The target is a HEPN domain-containing protein from Pseudomonadota: MENYREAAIRHLNDSERLLKINSVDNAGHLIGFAAECAIKYKIELNNSDNPKLHFPYILAAAKKRLTGRECKSLFSVLSSKEDVLKGWDINYRYYANGTMRSEDVSKWILQTKRIFAAAGIRNKK

The starting binder is a nanobody, numbered sequentially along its chain: QVQLQESGGGLVQAGGSLRLSCAASGRTSSLKFMGWYRQAPGKEREFVATIVGGEYTFYADSVKGRFTISRDNAKNTVYLQMNSLKPEDTAVYYCAAAEEEPGYHSLYRGLGYFYWGQGTQVTVSS

Predicted starting complex, target first:
């Protein structure tokens, strides 16, 4: 059974650990799942069906489901001028070593932390 | 076993509008992605817009706010409403469809398991 909150926290923590040891490709891969799971957690709390989508498509689907006052913070984060996790690709799991840049992964981690805060996810480390 | 046929292209003055249509036939119930790409002379084909799951839309930055993609599921037809056209929009516009949602890079480059239409010319004069 899915637990989006626990999965989101695990993926964020592991992505940060991997980045610290210069495992950039897998750090970048996992951070996309951390953000996706955080969004799906809030959608579930809003009693809406979760879409079976990854970035970039999950952004539009999430905004349609994140309605009401309790979702305004996350809706705002996902509606920022710069799309969160822009450039993240599910197919990274098949790409050659060195495809991802640490600068992009660092940026995605920061964006994911904003998503966590807006979704009400506390990372307890 | 999917065929795509575009229509609605033509010549229009800058600032004008056109509406493209793409009718899908064959095994259309398996299609999860339908979208539009364009290719100007001497340039690589580029992503324009997509509609995923019949309702979730995504646009290239160059057309956001001016173009609108929509889908009529009953007719298996996708539309591209193009407003405020610029000479830079001049290209052959191709309809594309896929059974699986493409990843980010596959989406933007038009790579992977796409069915393609024959294309329709859009020419925007100044």
């Amino acid at each position: 059974m899915e637990n989006y909150r626990e999965a989101a926290i695990r993926h964020l923590n592991d992505s940060e650990r991997l980045l610290k040891i210069n495992s950039v490709d897998n750090a970048g891969h996992l951070i996309g799942f951390a953000a996706e799971c955080a969004i799906k957690y809030k959608i579930e709390l809003n009693n809406s069906d979760n879409p079976k989508l990854h970035f970039p498509y999950i952004l539009a689907a999430a905004k349609k489901r994140l309605t009401g006052r309790e979702c305004k913070s996350l809706f705002s984060v996902l509606s920022s001028k710069e799309d969160v996790l822009k450039g993240w690709d599910i197919n990274y799991r098949y790409y050659a070593n060195g495809t991802m840049r640490s600068e992009d992964v660092s940026k995605w981690i920061l964006q994911t932390k904003r998503i966590f805060a807006a979704a009400g996810i506390r990372n307890k480390k | 076993q999917v065929q795509l046929q575009e229509s609605g292209g033509g010549l229009v003055q800058a600032g004008g509008s056109l509406r493209l249509s793409c009718a899908a036939s064959g095994r259309t119930s398996s299609l999860k992605f339908m979208g539009w790409y364009r290719q100007a002379p001497g340039k690589e084909r580029e992503f324009v817009a997509t509609i995923v799951g019949g309702e979730y839309t995504f646009y290239a930055d160059s057309v956001k706010g001016r173009f609108t993609i929509s889908r009529d599921n009953a007719k298996n037809t996708v539309y591209l409403q193009m407003n405020s056209l610029k000479p830079e929009d001049t290209a052959v516009y191709y309809c594309a469809a896929a059974e699986e949602e493409p990843g980010y890079h596959s989406l933007y480059r038009g790579l992977g398991y796409f069915y393609w239409g024959q294309g329709t010319q859009v020419t925007v004069s100044s």

The target site includes a helical stretch from Pro56 to Arg65, nearby Leu53, and a loop and helix running from Asp83 to Tyr92. The nanobody's CDR2 loop lies against the first stretch, while CDR3 reaches from the target's Tyr57 across to Asp89. All structures and binding effects described here are predicted rather than measured.

## E101L

What does leucine do in place of Glu101 in CDR3? E101L is predicted to boost binding. The glutamate rests against target Leu53 and Tyr57, whereas leucine touches only Tyr57. A nonpolar side chain probably suits this greasy patch better than a charge. This mutant becomes the reference, the design that new mutants are built on and compared with.

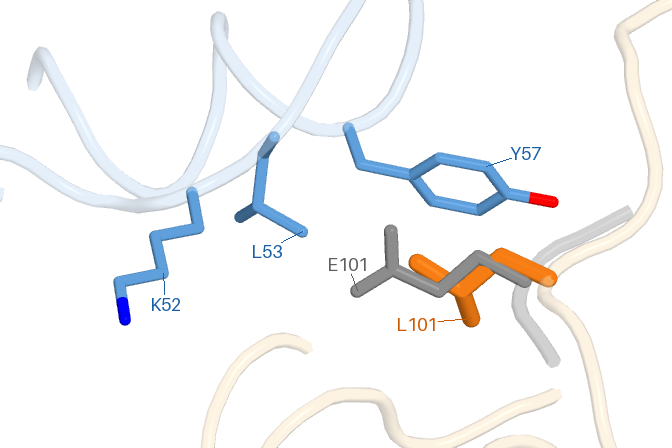
E101L near target Lys52, Leu53 and Tyr57, with the old side chain gray, the new one orange and target residues blue. Here and below, any dashes link polar atoms that lie close in one sampled model; the text goes by what most predictions agree on, which may be fewer bonds.

## Y56L, P102I and S106K

How does Y56L in CDR2 fare alongside P102I and S106K in CDR3? Predicted binding is much weaker. Leu56 retains target Ala61 and Lys64 but loses the tyrosine's packing with Leu53 and Ala60 and its hydrogen bond to Arg65. Contacts at binder positions 102 and 106 are unchanged, though losing proline may loosen the loop. No single replacement can be blamed.

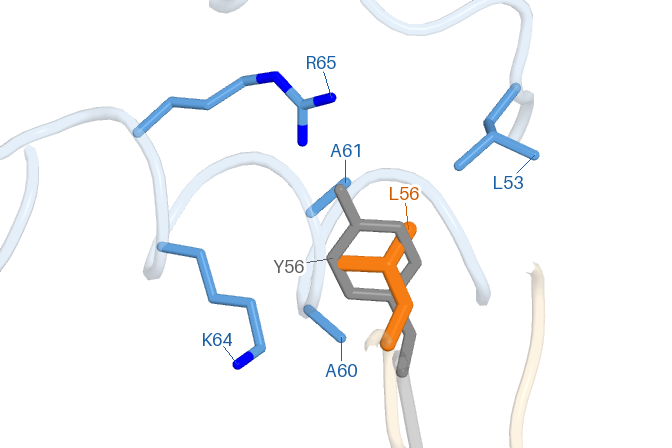
Y56L beside target Leu53, Ala60, Ala61, Lys64 and Arg65.

## Y56L and F58W

What if Y56L comes with its CDR2 neighbor F58W? The pair is computed to be favorable. Leu56 again gives up the bond to target Arg65. The larger Trp58 keeps target Pro56 and trades Tyr57 and Ala60 for Leu59 and Asp83, while binder Asp61 gains a salt bridge to target Lys86. Tryptophan's reach may explain the gain, and both replacements enter the reference.

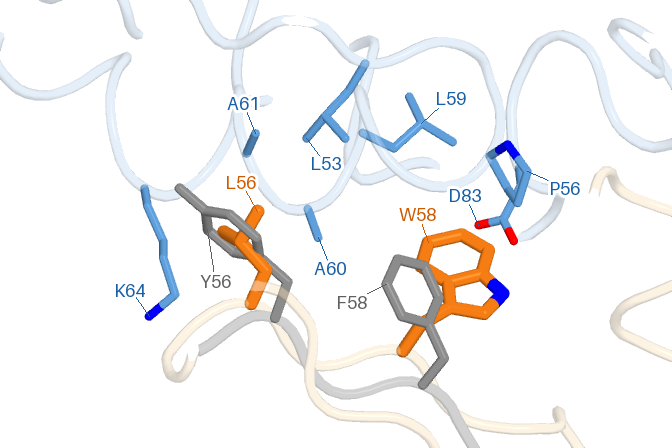
Y56L and F58W among target Pro56, Leu59, Ala60, Lys64 and Asp83.

## A98L and H105V

What comes of A98L and H105V in CDR3? They are expected to hurt badly. Ala98 has no stable contact, but His105 hydrogen-bonds to target Asp89 and lies against Tyr92. Valine's side chain cannot form such a bond, a plausible cause, although the mutant cannot be placed reliably on the target.

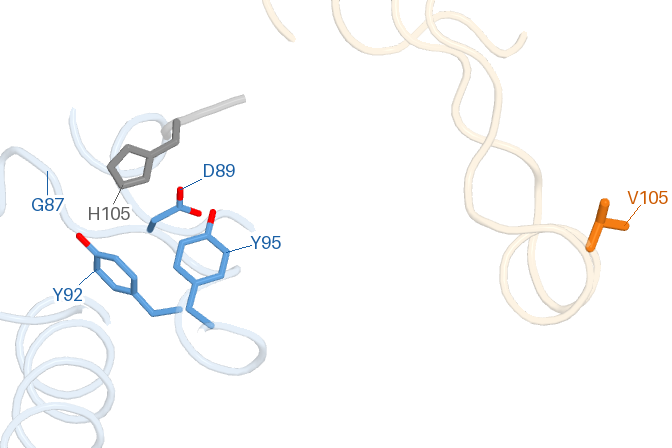
H105V laid onto the reference pose, near target Asp89 and Tyr92.

## P102K and Y104A

How about P102K with Y104A in the same loop? The predicted effect is strongly negative. In the reference, Pro102 makes a backbone hydrogen bond to target Tyr57, and Tyr104 covers target Pro56, Gly87 and Asp89. Alanine is probably too small to fill that space, but the mutant's own contacts are uncertain.

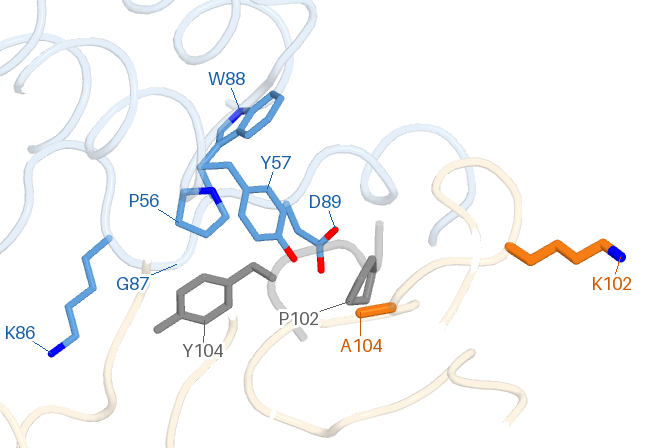
Y104A and P102K overlaid on the reference pose, by target Pro56, Tyr57, Gly87 and Asp89.

## P102R and G103R

What do two adjacent CDR3 arginines, P102R and G103R, do? They are predicted to diminish binding sharply, and no dependable bound structure emerges. Gly103 only grazes target Asp89, Ile90 and Asn91. There may be little room for arginine, or the proline and glycine may set the loop's shape.

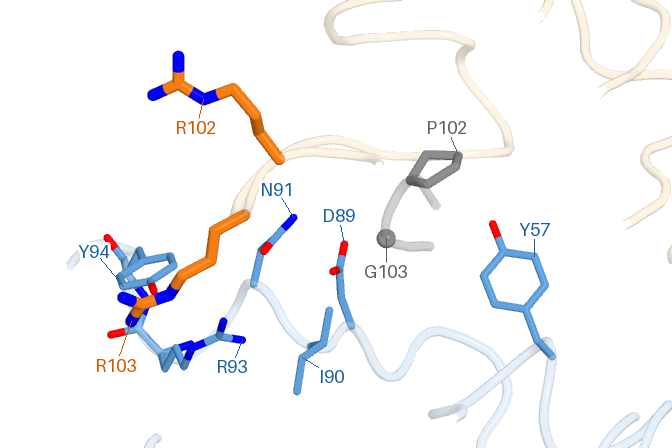
G103R and P102R superimposed on the reference pose, near target Tyr57, Asp89, Ile90 and Asn91.

## L56D, T57I and G103Q

Where do L56D and T57I in CDR2 lead when joined by G103Q? Predicted binding is far weaker. The mutant removes the leucine that sits against target Ala60, Ala61 and Lys64, and alters two lightly contacting binder residues, Thr57 and Gly103. Without a trustworthy model of the complex, the cause stays open.

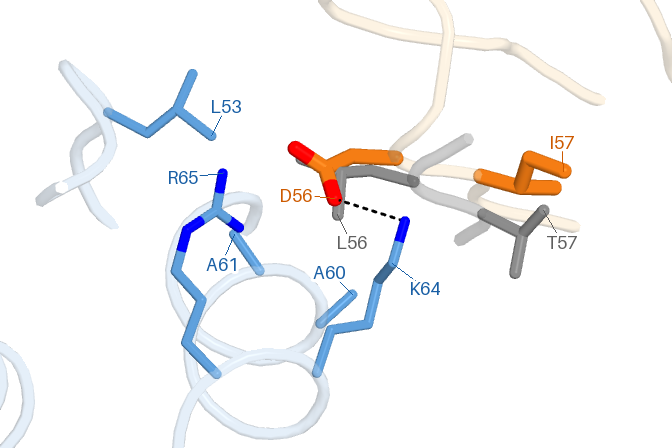
L56D and T57I near target Ala60, Ala61, Lys64 and Arg65.

## F33R, L56Y and W58F

What happens when F33R in CDR1 accompanies the reversions L56Y and W58F? The combination is computed to be very unfavorable. Tyr56 touches the same residues as leucine, while Phe58 swaps target Pro56, Leu59 and Asp83 for Tyr57 and Ala60. Arg33 loses a faint contact with target Tyr57. Undoing the earlier CDR2 gain probably contributes, despite a new salt bridge from binder Glu55 to target Lys64.

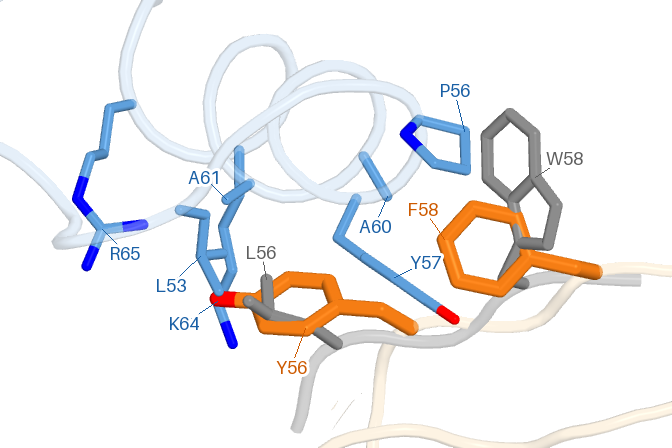
L56Y and W58F along target Pro56, Tyr57, Ala60, Ala61 and Lys64.

## W58F and H105R

How does W58F do with H105R? This mutant is expected to hurt binding. Arg105 keeps the backbone hydrogen bond to target Asp89 but loses histidine's side-chain bond and its packing with Asp89 and Tyr92. No salt bridge to the aspartate replaces them. Phe58 shifts as before, and binder Asp61 loses its bridge to target Lys86, so either replacement may matter.

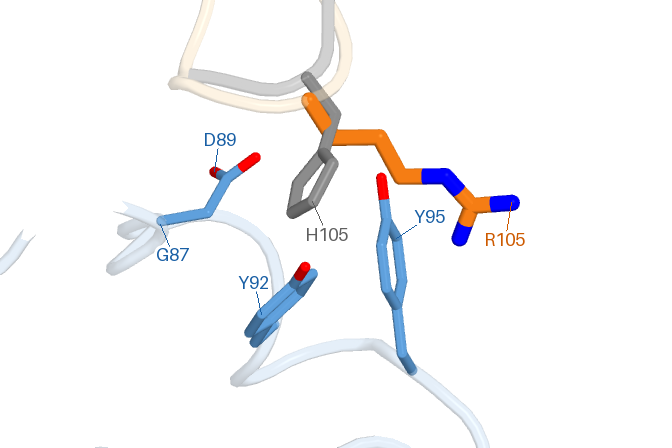
H105R beside target Gly87, Asp89, Tyr92 and Tyr95.

## Y104S and H105S

What is the effect of two serines in CDR3, Y104S and H105S? Predicted binding is much weaker, with no reliable placement on the target. Both rings that lie around target Asp89 are gone, and serine, though polar, is likely too short to stand in for them.

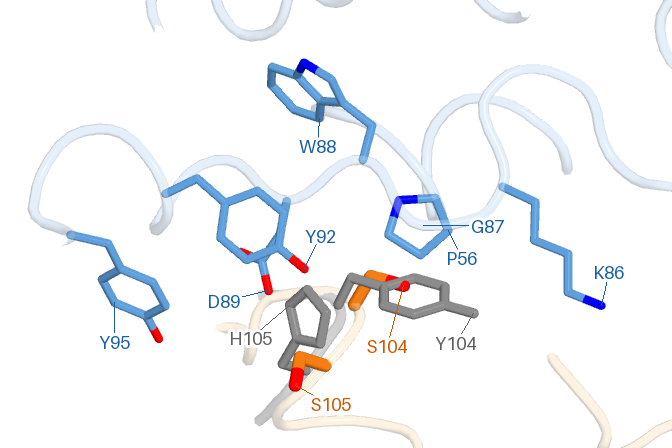
Y104S and H105S near target Pro56, Gly87, Asp89 and Tyr92.

## Y104T

What about Y104T alone? It is predicted to diminish binding greatly. Threonine gains hydrogen bonds to the target's Trp88 backbone and to Asp89, but no longer reaches Pro56. Next door, binder His105 loses its side-chain bond and packing with Asp89. The tyrosine ring seems both to cover the target and to position its neighbor.

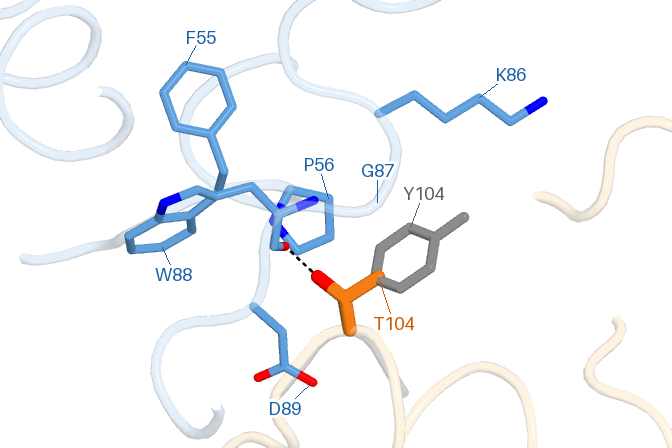
Y104T with target Pro56, Gly87, Trp88 and Asp89.

## F33M, P102A and Y104W

How does a larger ring, Y104W, fare with F33M and P102A? The predicted effect is strongly negative. Tryptophan may not fit the tyrosine's place between target Pro56 and Asp89, and alanine may relax the loop. The binding geometry is too uncertain to separate these possibilities from an effect of Met33 in CDR1.

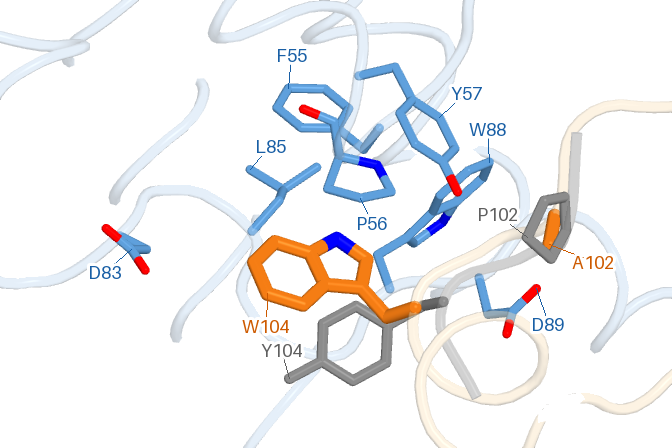
Y104W and P102A near target Pro56, Tyr57, Trp88 and Asp89.

## W58F and H105G

What if W58F is paired with H105G? This is computed to be highly unfavorable. Gly105 keeps only the backbone bond to target Asp89, and the other contact changes match those of W58F with H105R. The two mutants differ only at position 105, so the steeper drop points to glycine, perhaps through its flexibility or lack of bulk.

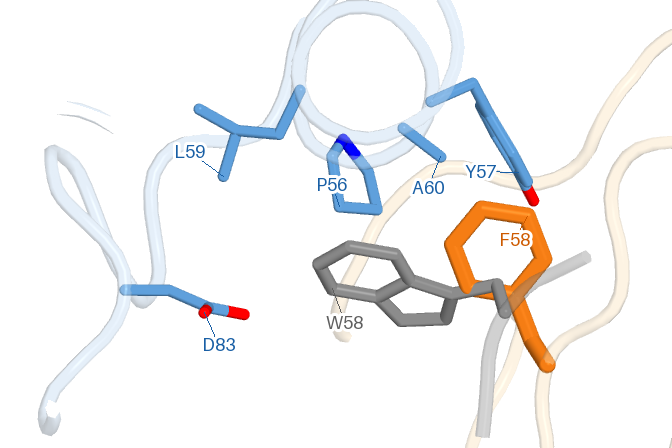
W58F among target Pro56, Tyr57, Leu59, Ala60 and Asp83.

## L101E

What does restoring glutamate with L101E do now that CDR2 has changed? Predicted binding is far weaker. Glu101 touches target Leu53 and gives up leucine's contact with Tyr57. As in the first mutant, this patch appears to prefer a hydrocarbon to a carboxylate, which is costly to strip of water.

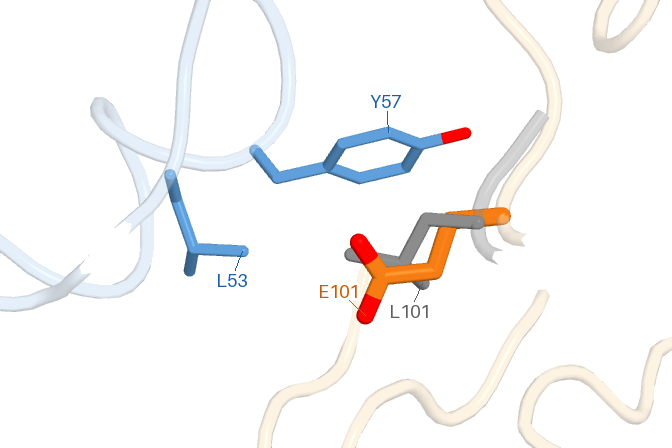
L101E beside target Leu53 and Tyr57.

## Y104I

How does a branched, nonpolar side chain do in Y104I? It is expected to hurt considerably. Isoleucine keeps target Pro56 and Asp89 but exchanges Gly87 for Tyr57. Binder Trp58 and Asp61 lose contacts with target Leu59, Asp83 and Lys86, while binder Glu55 gains bonds to Lys64 and Arg65. Hydrophobicity without tyrosine's shape seems insufficient.

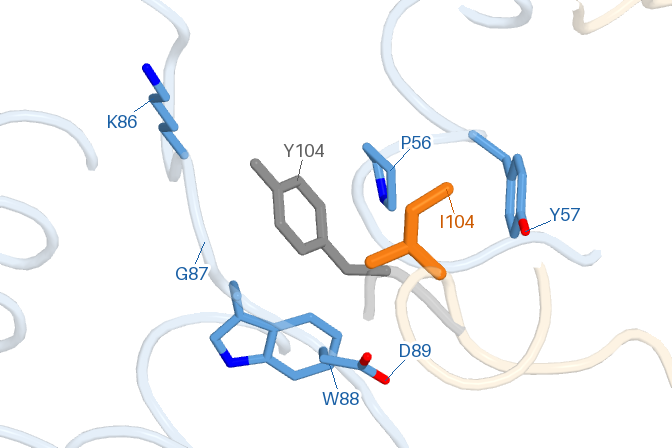
Y104I near target Pro56, Tyr57, Gly87 and Asp89.

## L56E, E99R and L111T

What follows from L56E in CDR2 with E99R and L111T in CDR3? Together they are predicted to boost binding. Where leucine offers only packing, Glu56 forms salt bridges with target Lys64 and Arg65 and rests against Leu53 and Ala61. Binder Trp58 picks up target Tyr57 and Ala60, though binder Asp61 loses its bridge to Lys86.

Positions 99 and 111 make no lasting target contact before or after. Charge pairing by Glu56 is therefore the likeliest explanation, although it is not tested alone. All three replacements join the reference.

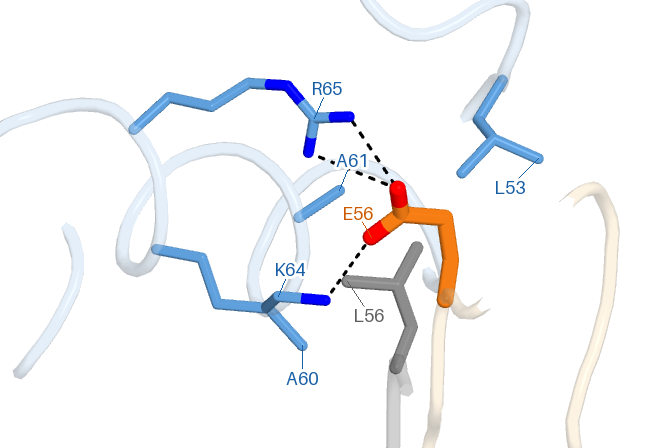
L56E with target Leu53, Ala61, Lys64 and Arg65.

## E56Y and W58F

How do the original CDR2 aromatics, restored by E56Y and W58F, compare here? Predicted binding is weaker. Tyr56 packs broadly and hydrogen-bonds to target Arg65 but cannot form salt bridges, and Phe58 loses target Leu59. These losses apparently outweigh relief of a like-charge approach between binder Asp61 and target Asp83.

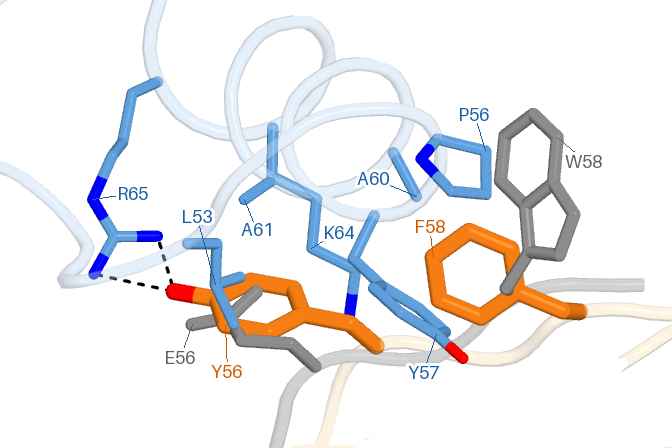
E56Y and W58F along target Pro56, Tyr57, Ala60, Lys64 and Arg65.

## What this target wants

The best design carries Y56E, F58W, E99R, E101L and L111T, and its predicted binding is far stronger than the starting nanobody's: QVQLQESGGGLVQAGGSLRLSCAASGRTSSLKFMGWYRQAPGKEREFVATIVGGEETWYADSVKGRFTISRDNAKNTVYLQMNSLKPEDTAVYYCAAARELPGYHSLYRGTGYFYWGQGTQVTVSS

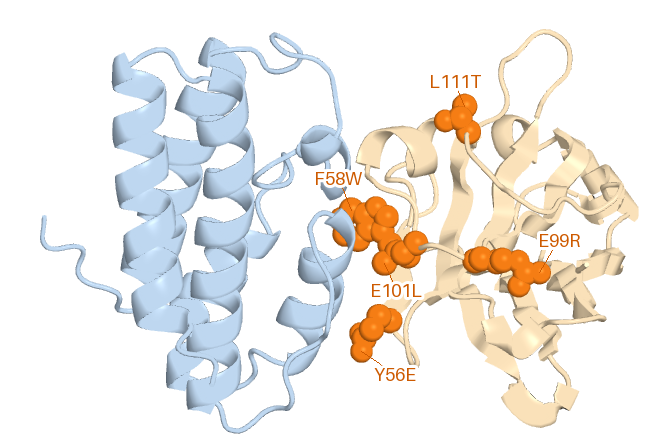
The final complex, with the target pale blue, the binder pale orange and side chains that differ from the start as orange spheres.

In CDR3, the predictions favor Tyr104 spanning target Pro56, Gly87 and Asp89, His105 bonding to target Asp89 and Tyr92, and nonpolar Leu101 against target Tyr57. In CDR2, they favor a broad Trp58 over target Pro56 and Leu59, and acidic Glu56 facing target Lys64 and Arg65, though both are supported only by combined replacements.

They argue against glutamate at binder position 101, small or branched residues at 104, and giving up His105. Pro102 and Gly103 also look best left alone, since every mutant that changes them, always alongside other replacements, is predicted to bind much more weakly.